Interviewer: How does a small helical binder hold a surface where lysines and arginines mingle with polar loops and a little exposed hydrophobic strand? That is the problem posed by this RNA-binding protein from Bacteroidales.

The target sequence is: MRPIRVFLLKGKESMIDHVKSIQELGCAYWKKARNKNLNVGDICYLYLIGKGHYQVRYRLEVVDTSCVRLDSSCWITPFIADNDCYKLIPTYSMYDGNELSLDTLESIGINRHTQFKELDEKQEEYLSRFFN

The starting minibinder is: GKIYLSKKQKQALGKLLIKVAKLPADKKADAQAQLVVAYLDKGVVPAVVKSVIRDNKGKLEEDDVDQYMDAVEIYKEEKGITDAQEAKEAARQ

Computed backbone of the complex, before any changes:
Amino acid sequence: MRPIRVFLLKGKESMIDHVKSIQELGCAYWKKARNKNLNVGDICYLYLIGKGHYQVRYRLEVVDTSCVRLDSSCWITPFIADNDCYKLIPTYSMYDGNELSLDTLESIGINRHTQFKELDEKQEEYLSRFFN
Amino acid sequence: GKIYLSKKQKQALGKLLIKVAKLPADKKADAQAQLVVAYLDKGVVPAVVKSVIRDNKGKLEEDDVDQYMDAVEIYKEEKGITDAQEAKEAARQ
């Protein structure tokens, strides 16, 4: 049995309306990249940039590592088709509080400007308290 | 943030972008973000930093390019720098 890895992922709401994607489609799609070698079952905490968020809003689980992205209606910028995306689903409802800002993430050792990073055990434990 | 970097300064940043991208995976993402932020904090125009990243994309993996570009965008959002302001500054180069 492989240990579940946990990541922080940051998304720009000015590019893709991720909240709309998660609420209306039940999932988010993410472009594959070599340094995002995700596996089914991996967890991504999603920090949303802009649109009144600037918070971690979702705890997502990777459920598919090679799918066609179907979120064209959620794109703010011109849609870029991709048939080899990750698919992530929420494991809990949206966190709608104000305690998971960049200041908070920085206080637990997460760089303010890093878009994608594997979390250590302490960081994951901290964030998990806000999702139930 | 009105610094447009000389040709030599752009070459120096390009070399650092390549060098930092070779760091171990557990340190690389933070170091990449720190490098970009260091230039932006000194006042280098975001469009110039992006142009250097683009000029070196043939020597960088796609995900390293994305990490650098995302660091610039996160910085812009944090500082309130709009896409329109960035486009005006890019046109001045």

Designer: Every structure and effect here is computed, by comparing predicted interfaces, and none is measured. Each variant is judged against the template, the best design so far.

Interviewer: Take Q to N at position 34, in helix 2, where the glutamine grazes target N111. Is the variant tighter or looser?

Designer: Tighter, by prediction, so it becomes the template. The asparagine hydrogen-bonds to N111, perhaps because the shorter side chain positions its amide better.

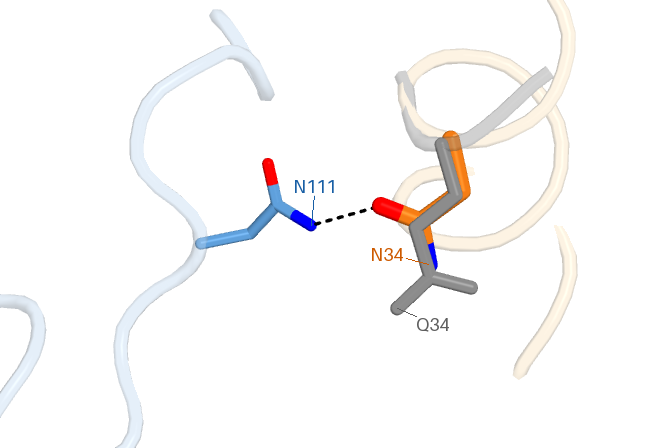
Q to N at position 34 beside target N111, with the old side chain gray, the new one orange and target residues blue. These views use one predicted model apiece and draw its polar contacts as dashes; the text counts only contacts that most of the models share.

Interviewer: In helix 2, binder D30 contacts target N111, hydrogen-bonds to T114 and forms a salt bridge with K117. True or false: D to E at position 30 costs binding.

Designer: True, and the predicted loss is large. No reliable bound arrangement emerges, suggesting that this template cannot accommodate the extra length.

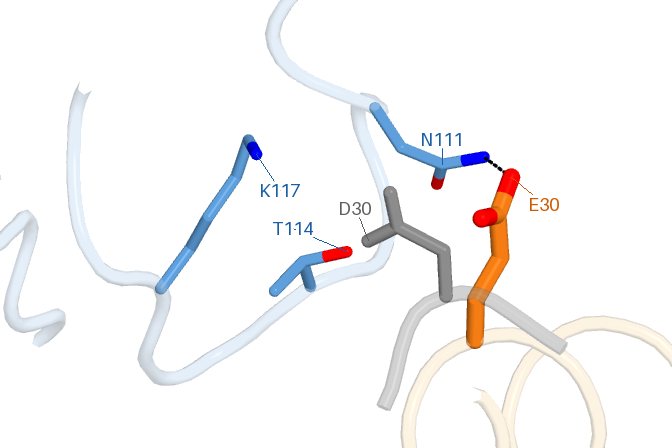
D to E at position 30, with target N111, T114 and K117.

Interviewer: With D to W at position 26, a loop site just brushing target K117, is the binder a weaker or stronger partner?

Designer: Apparently neither, as modelled. The tryptophan finds no lasting contact, so it probably lies outside the interface.

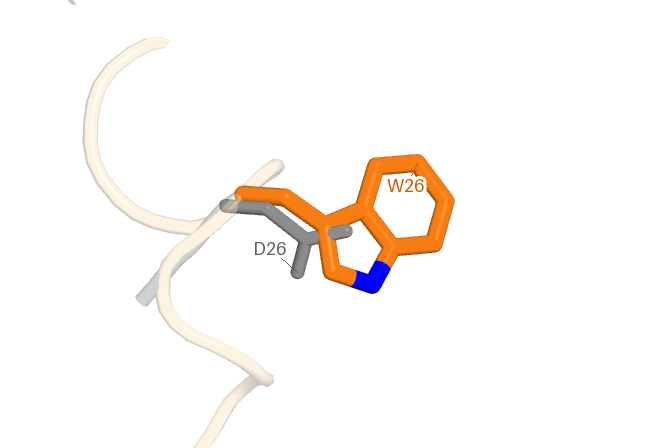
D to W at position 26, with no target residue near enough to draw.

Interviewer: In helix 4, binder E78 pairs with target R112 and hydrogen-bonds to H113. Is E to T at position 78 likely to strengthen binding?

Designer: No, it is predicted to weaken it. Threonine only skims target L102, R112 and H113, and binder D30 stops packing against target K117. The missing salt bridge is a likely cause.

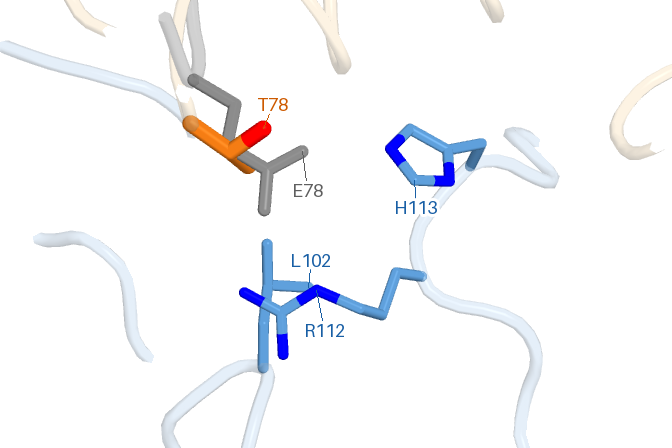
E to T at position 78, with target L102, R112 and H113.

Interviewer: Binder D63, in helix 4, rests against target A33, R34 and N35, bonding to the backbone of the latter two and pairing with R34's charge. Is D to H at position 63 tighter or looser?

Designer: Looser, in the prediction. Histidine keeps only the packing against target R34. A small carboxylate probably suits this loop because it can accept bonds from backbone amides.

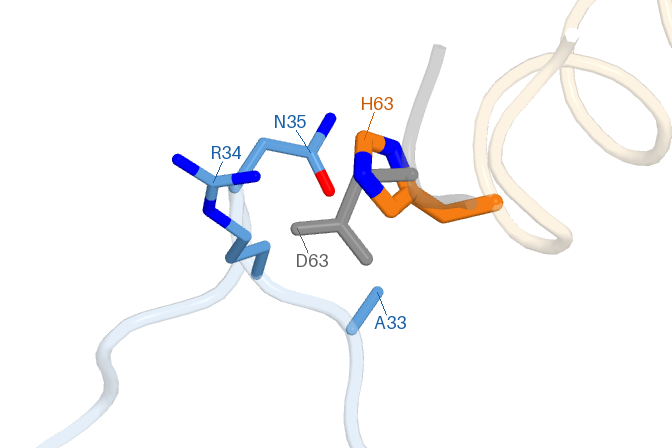
D to H at position 63, with target A33, R34 and N35.

Interviewer: True or false: D to Y at position 30, replacing the acid that meets target N111, T114 and K117, costs binding.

Designer: True, predicted binding falls sharply. The binder has no dependable placement, so I can only infer that a bulky, uncharged ring substitutes poorly for the acid.

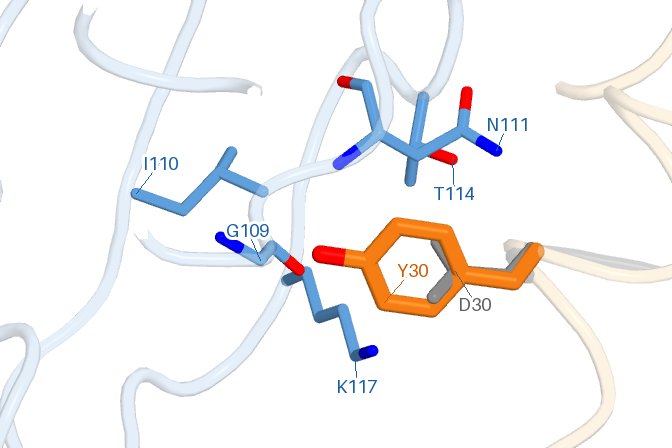
D to Y at position 30, overlaid on the template's pose, with target N111, T114 and K117 among its neighbours.

Interviewer: Binder Q67, in helix 4, lightly touches target T114 and Q115. Does Q to H at position 67 make a weaker or stronger partner?

Designer: Much weaker, the prediction suggests. Histidine hydrogen-bonds to Q115, but binder I74 and Y75 lose their packing on target H113, and binder E78 loses its salt bridge. Fitting the ring may displace the rest of the helix.

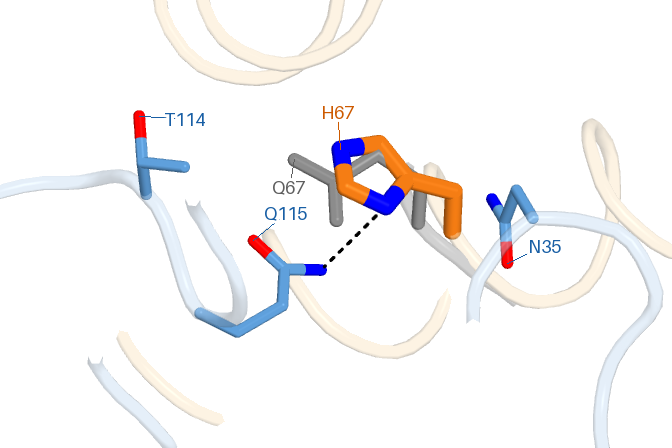
Q to H at position 67, with target N35, T114 and Q115.

Interviewer: Is D to S at position 30, shrinking the residue that meets target N111, T114 and K117, likely to strengthen binding?

Designer: No, computed binding is far weaker, with no convincing docked structure. Serine is small, so bulk alone cannot explain this position. This template seems to need both aspartate's charge and its length.

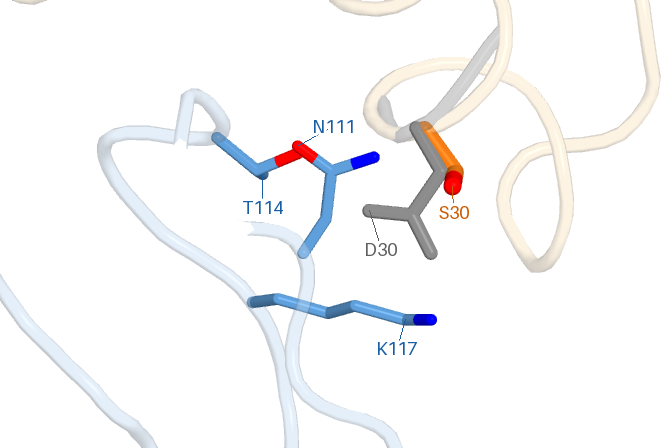
D to S at position 30, overlaid on the template's pose, with target N111, T114 and K117.

Interviewer: Binder D70, in helix 4, leans on target Q115. Is D to F at position 70 tighter or looser?

Designer: Tighter, as modelled, and it joins N34 in the template. The ring contacts target K10, I49, H113, T114 and Q115, probably covering surface that aspartate leaves open. Other contacts shift too: binder A29 now meets target T114, while binder D30 lets go of N111 and T114.

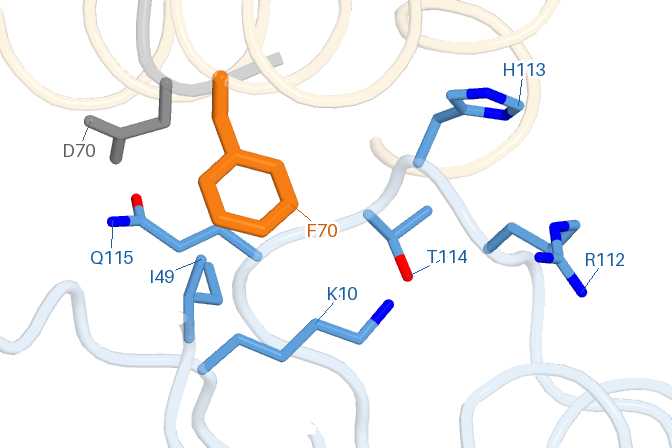
D to F at position 70, with target K10, I49 and R112 through Q115.

Interviewer: Binder D30 now has only its salt bridge to target K117. True or false: D to E at position 30 costs binding on this template.

Designer: False, predicted binding holds, though the template keeps aspartate. Glutamate trades the bridge for packing on target N111. Binder F70 may make the interface less dependent on this position, so a change's effect depends on its background.

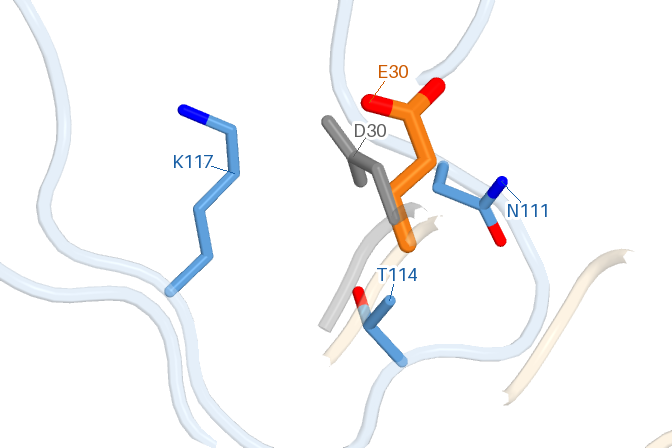
D to E at position 30, with target N111, T114 and K117.

Interviewer: Binder E77, in helix 4, grazes target I49 and Y54. Does E to H at position 77 give a weaker or stronger partner?

Designer: Neither, by prediction. Histidine packs against Y54 and hydrogen-bonds to it, but binder E78 loses its bond to target H113. The effects may cancel, and glutamate stays.

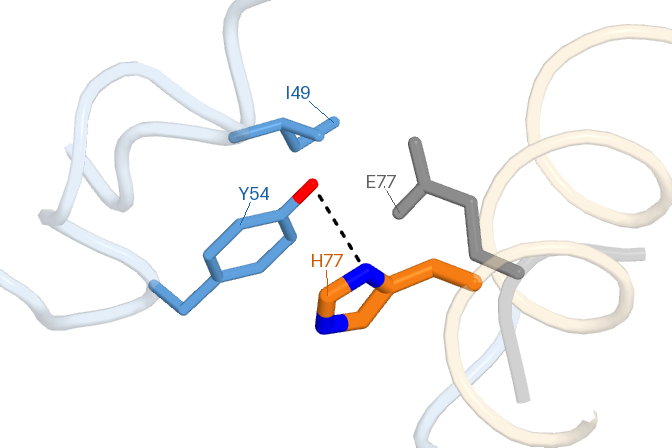
E to H at position 77, with target I49 and Y54.

Interviewer: Is E to R at position 78, reversing the charge that engages target R112 and H113, likely to strengthen binding?

Designer: No, weaker binding is expected. The arginine puts positive charge near R112. Together with the threonine variant, this suggests the position needs an acid.

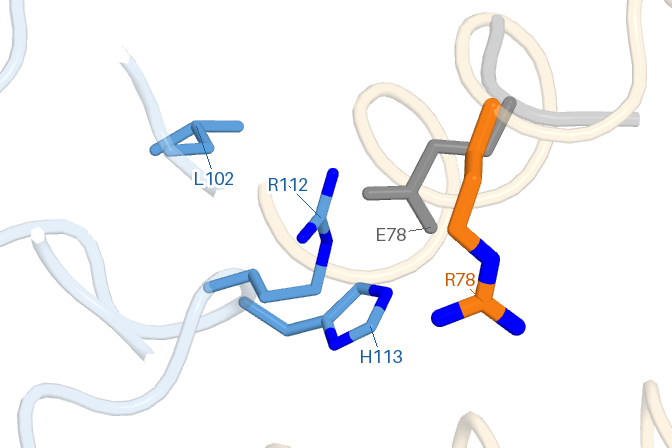
E to R at position 78, with target L102, R112 and H113.

Interviewer: Binder E73, in helix 4, just reaches target K12. Is E to K at position 73 tighter or looser?

Designer: Neither, as computed affinity roughly matches the template's. The lysine lies against K12, perhaps with the flexible chains holding their charges apart. It is not carried forward.

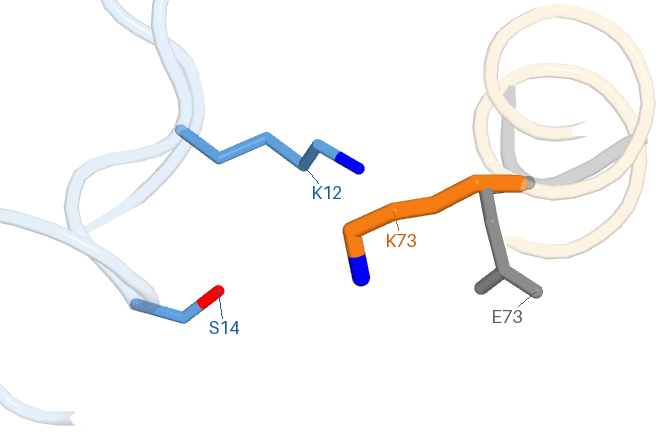
E to K at position 73, with target K12 and S14.

Interviewer: True or false: Y to F at position 75, where helix 4 brushes target H113, costs binding.

Designer: False, modelled binding is retained. Phenylalanine makes the same light contact, so the hydroxyl seems dispensable. The template keeps tyrosine.

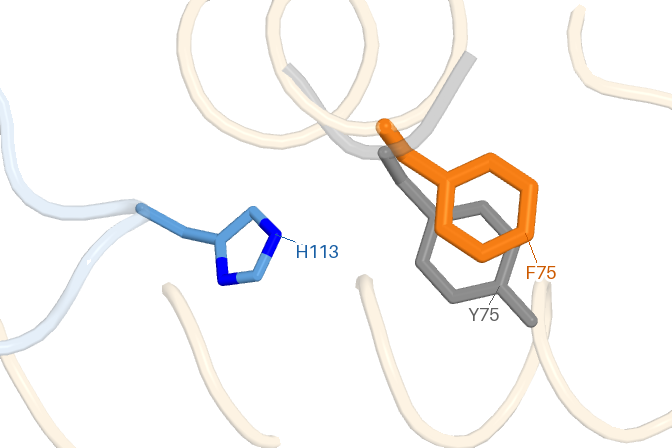
Y to F at position 75, with target H113.

Interviewer: Binder E61, in a loop, packs against target R34 and forms a salt bridge with it. Does E to R at position 61 make a weaker or stronger partner?

Designer: Apparently neither, in the prediction, so glutamate stays. Arginine still packs against R34 despite their like charges. The contacts don't explain this tolerance.

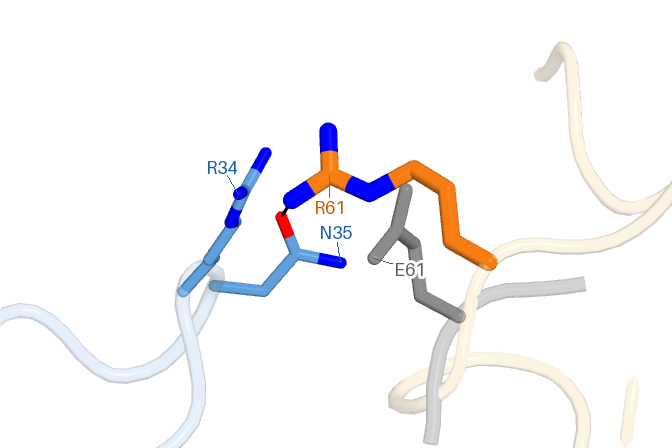
E to R at position 61, with target R34 and N35.

Interviewer: Binder A71, in helix 4, makes slight contact with target H113. Is A to Y at position 71 likely to strengthen binding?

Designer: No, it is predicted to weaken it greatly, leaving no trustworthy bound structure. There is probably too little room for a ring.

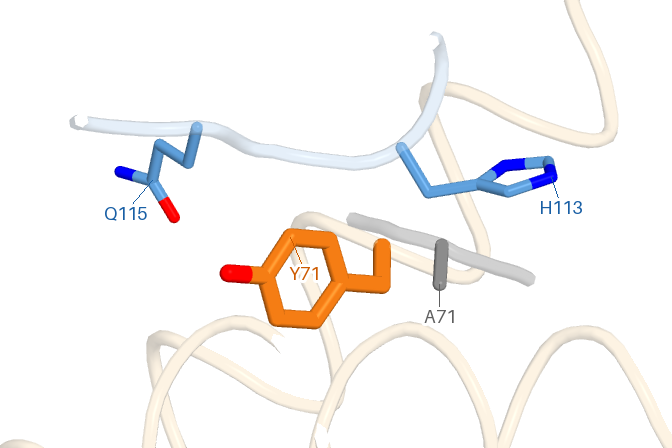
A to Y at position 71, with target H113 and Q115.

Interviewer: What about E to W at position 73, replacing the glutamate that skims target K12? Tighter or looser?

Designer: Tighter, by prediction, and this becomes the template. Tryptophan packs against target K12 and I49, and binder F70 also reaches K12. Since lysine makes no difference here, the gain probably comes from the broad ring more than from removing the acid.

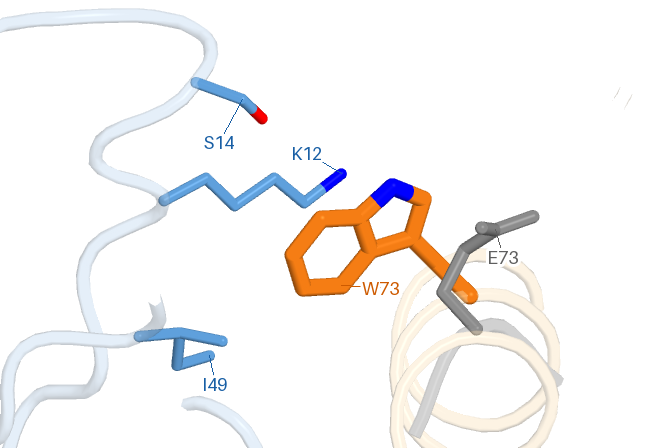
E to W at position 73, with target K12, S14 and I49.

Interviewer: True or false: A to N at position 71, where the methyl group grazes target H113, costs binding.

Designer: True, the computed loss is large. Asparagine bonds to the H113 backbone, but binder Q67 loses its own bond there. Binder D63 also loses its backbone bond to target N35, and binder E62 its salt bridge to target K31. Even modest bulk may push the helix out of place.

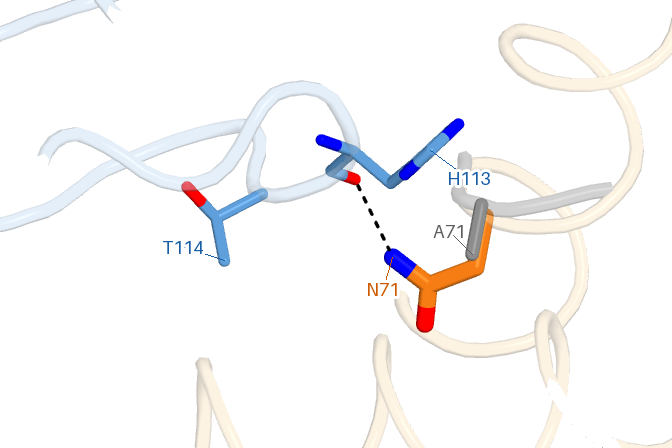
A to N at position 71, with target H113 and T114.

Interviewer: The binder's A33, in helix 2, sits against target H113. Does A to D at position 33 make a weaker or stronger partner?

Designer: Far weaker, as modelled, with no credible placement on the target. Burying a larger, charged group in that close contact is probably costly.

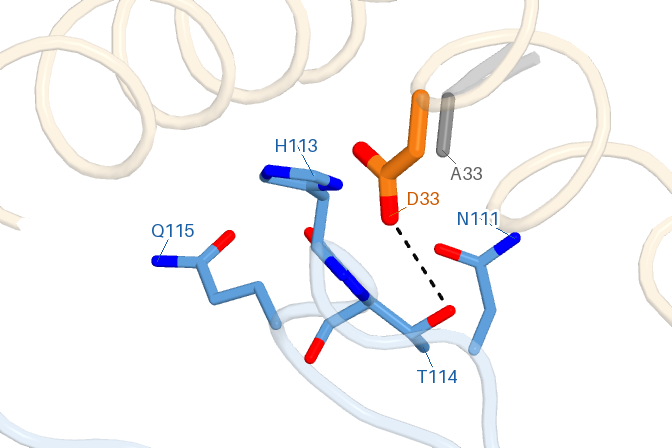
A to D at position 33, with target N111, H113, T114 and Q115.

Interviewer: Which design comes out best overall?

Designer: The one combining Q to N at position 34, D to F at position 70 and E to W at position 73. It is predicted to bind far better than the start, with a confidently modelled interface.

Its sequence is: GKIYLSKKQKQALGKLLIKVAKLPADKKADAQANLVVAYLDKGVVPAVVKSVIRDNKGKLEEDDVDQYMFAVWIYKEEKGITDAQEAKEAARQ

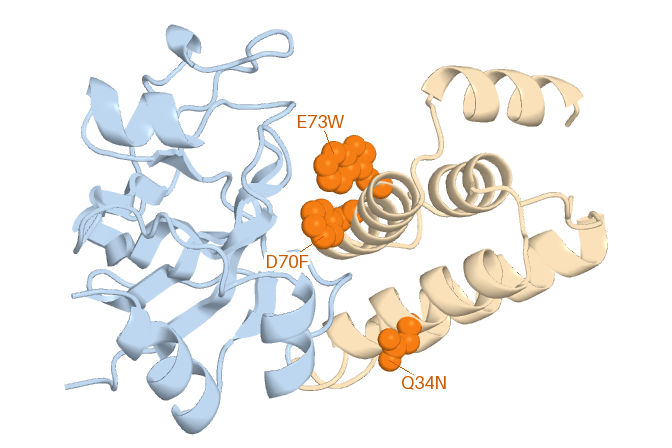
The whole final complex, with the target pale blue, the binder pale orange and side chains that differ from the start as orange spheres.

Interviewer: So what does this target want from a binder?

Designer: The predictions favor aromatic rings at binder positions 70 and 73, covering target I49 and nearby lysines, and a short amide at 34 for target N111. They favor acids at particular sites: aspartate at 63 for the backbone of target R34 and N35, and glutamate at 78 for target R112. Aspartate is the safest choice at 30, facing target K117, although glutamate is tolerated once binder F70 is present.

Target H113 is surrounded by binder A33, V37, I74 and Y75, with binder Q67 bonding to its backbone. The predictions argue against crowding that region, so keep alanine at 33 and 71 and glutamine at 67. Binder positions 26, 61, 75 and 77 tolerate the changes tried. Avoid a positive charge at 78, and avoid gaining one hydrogen bond at the expense of contacts along the helix.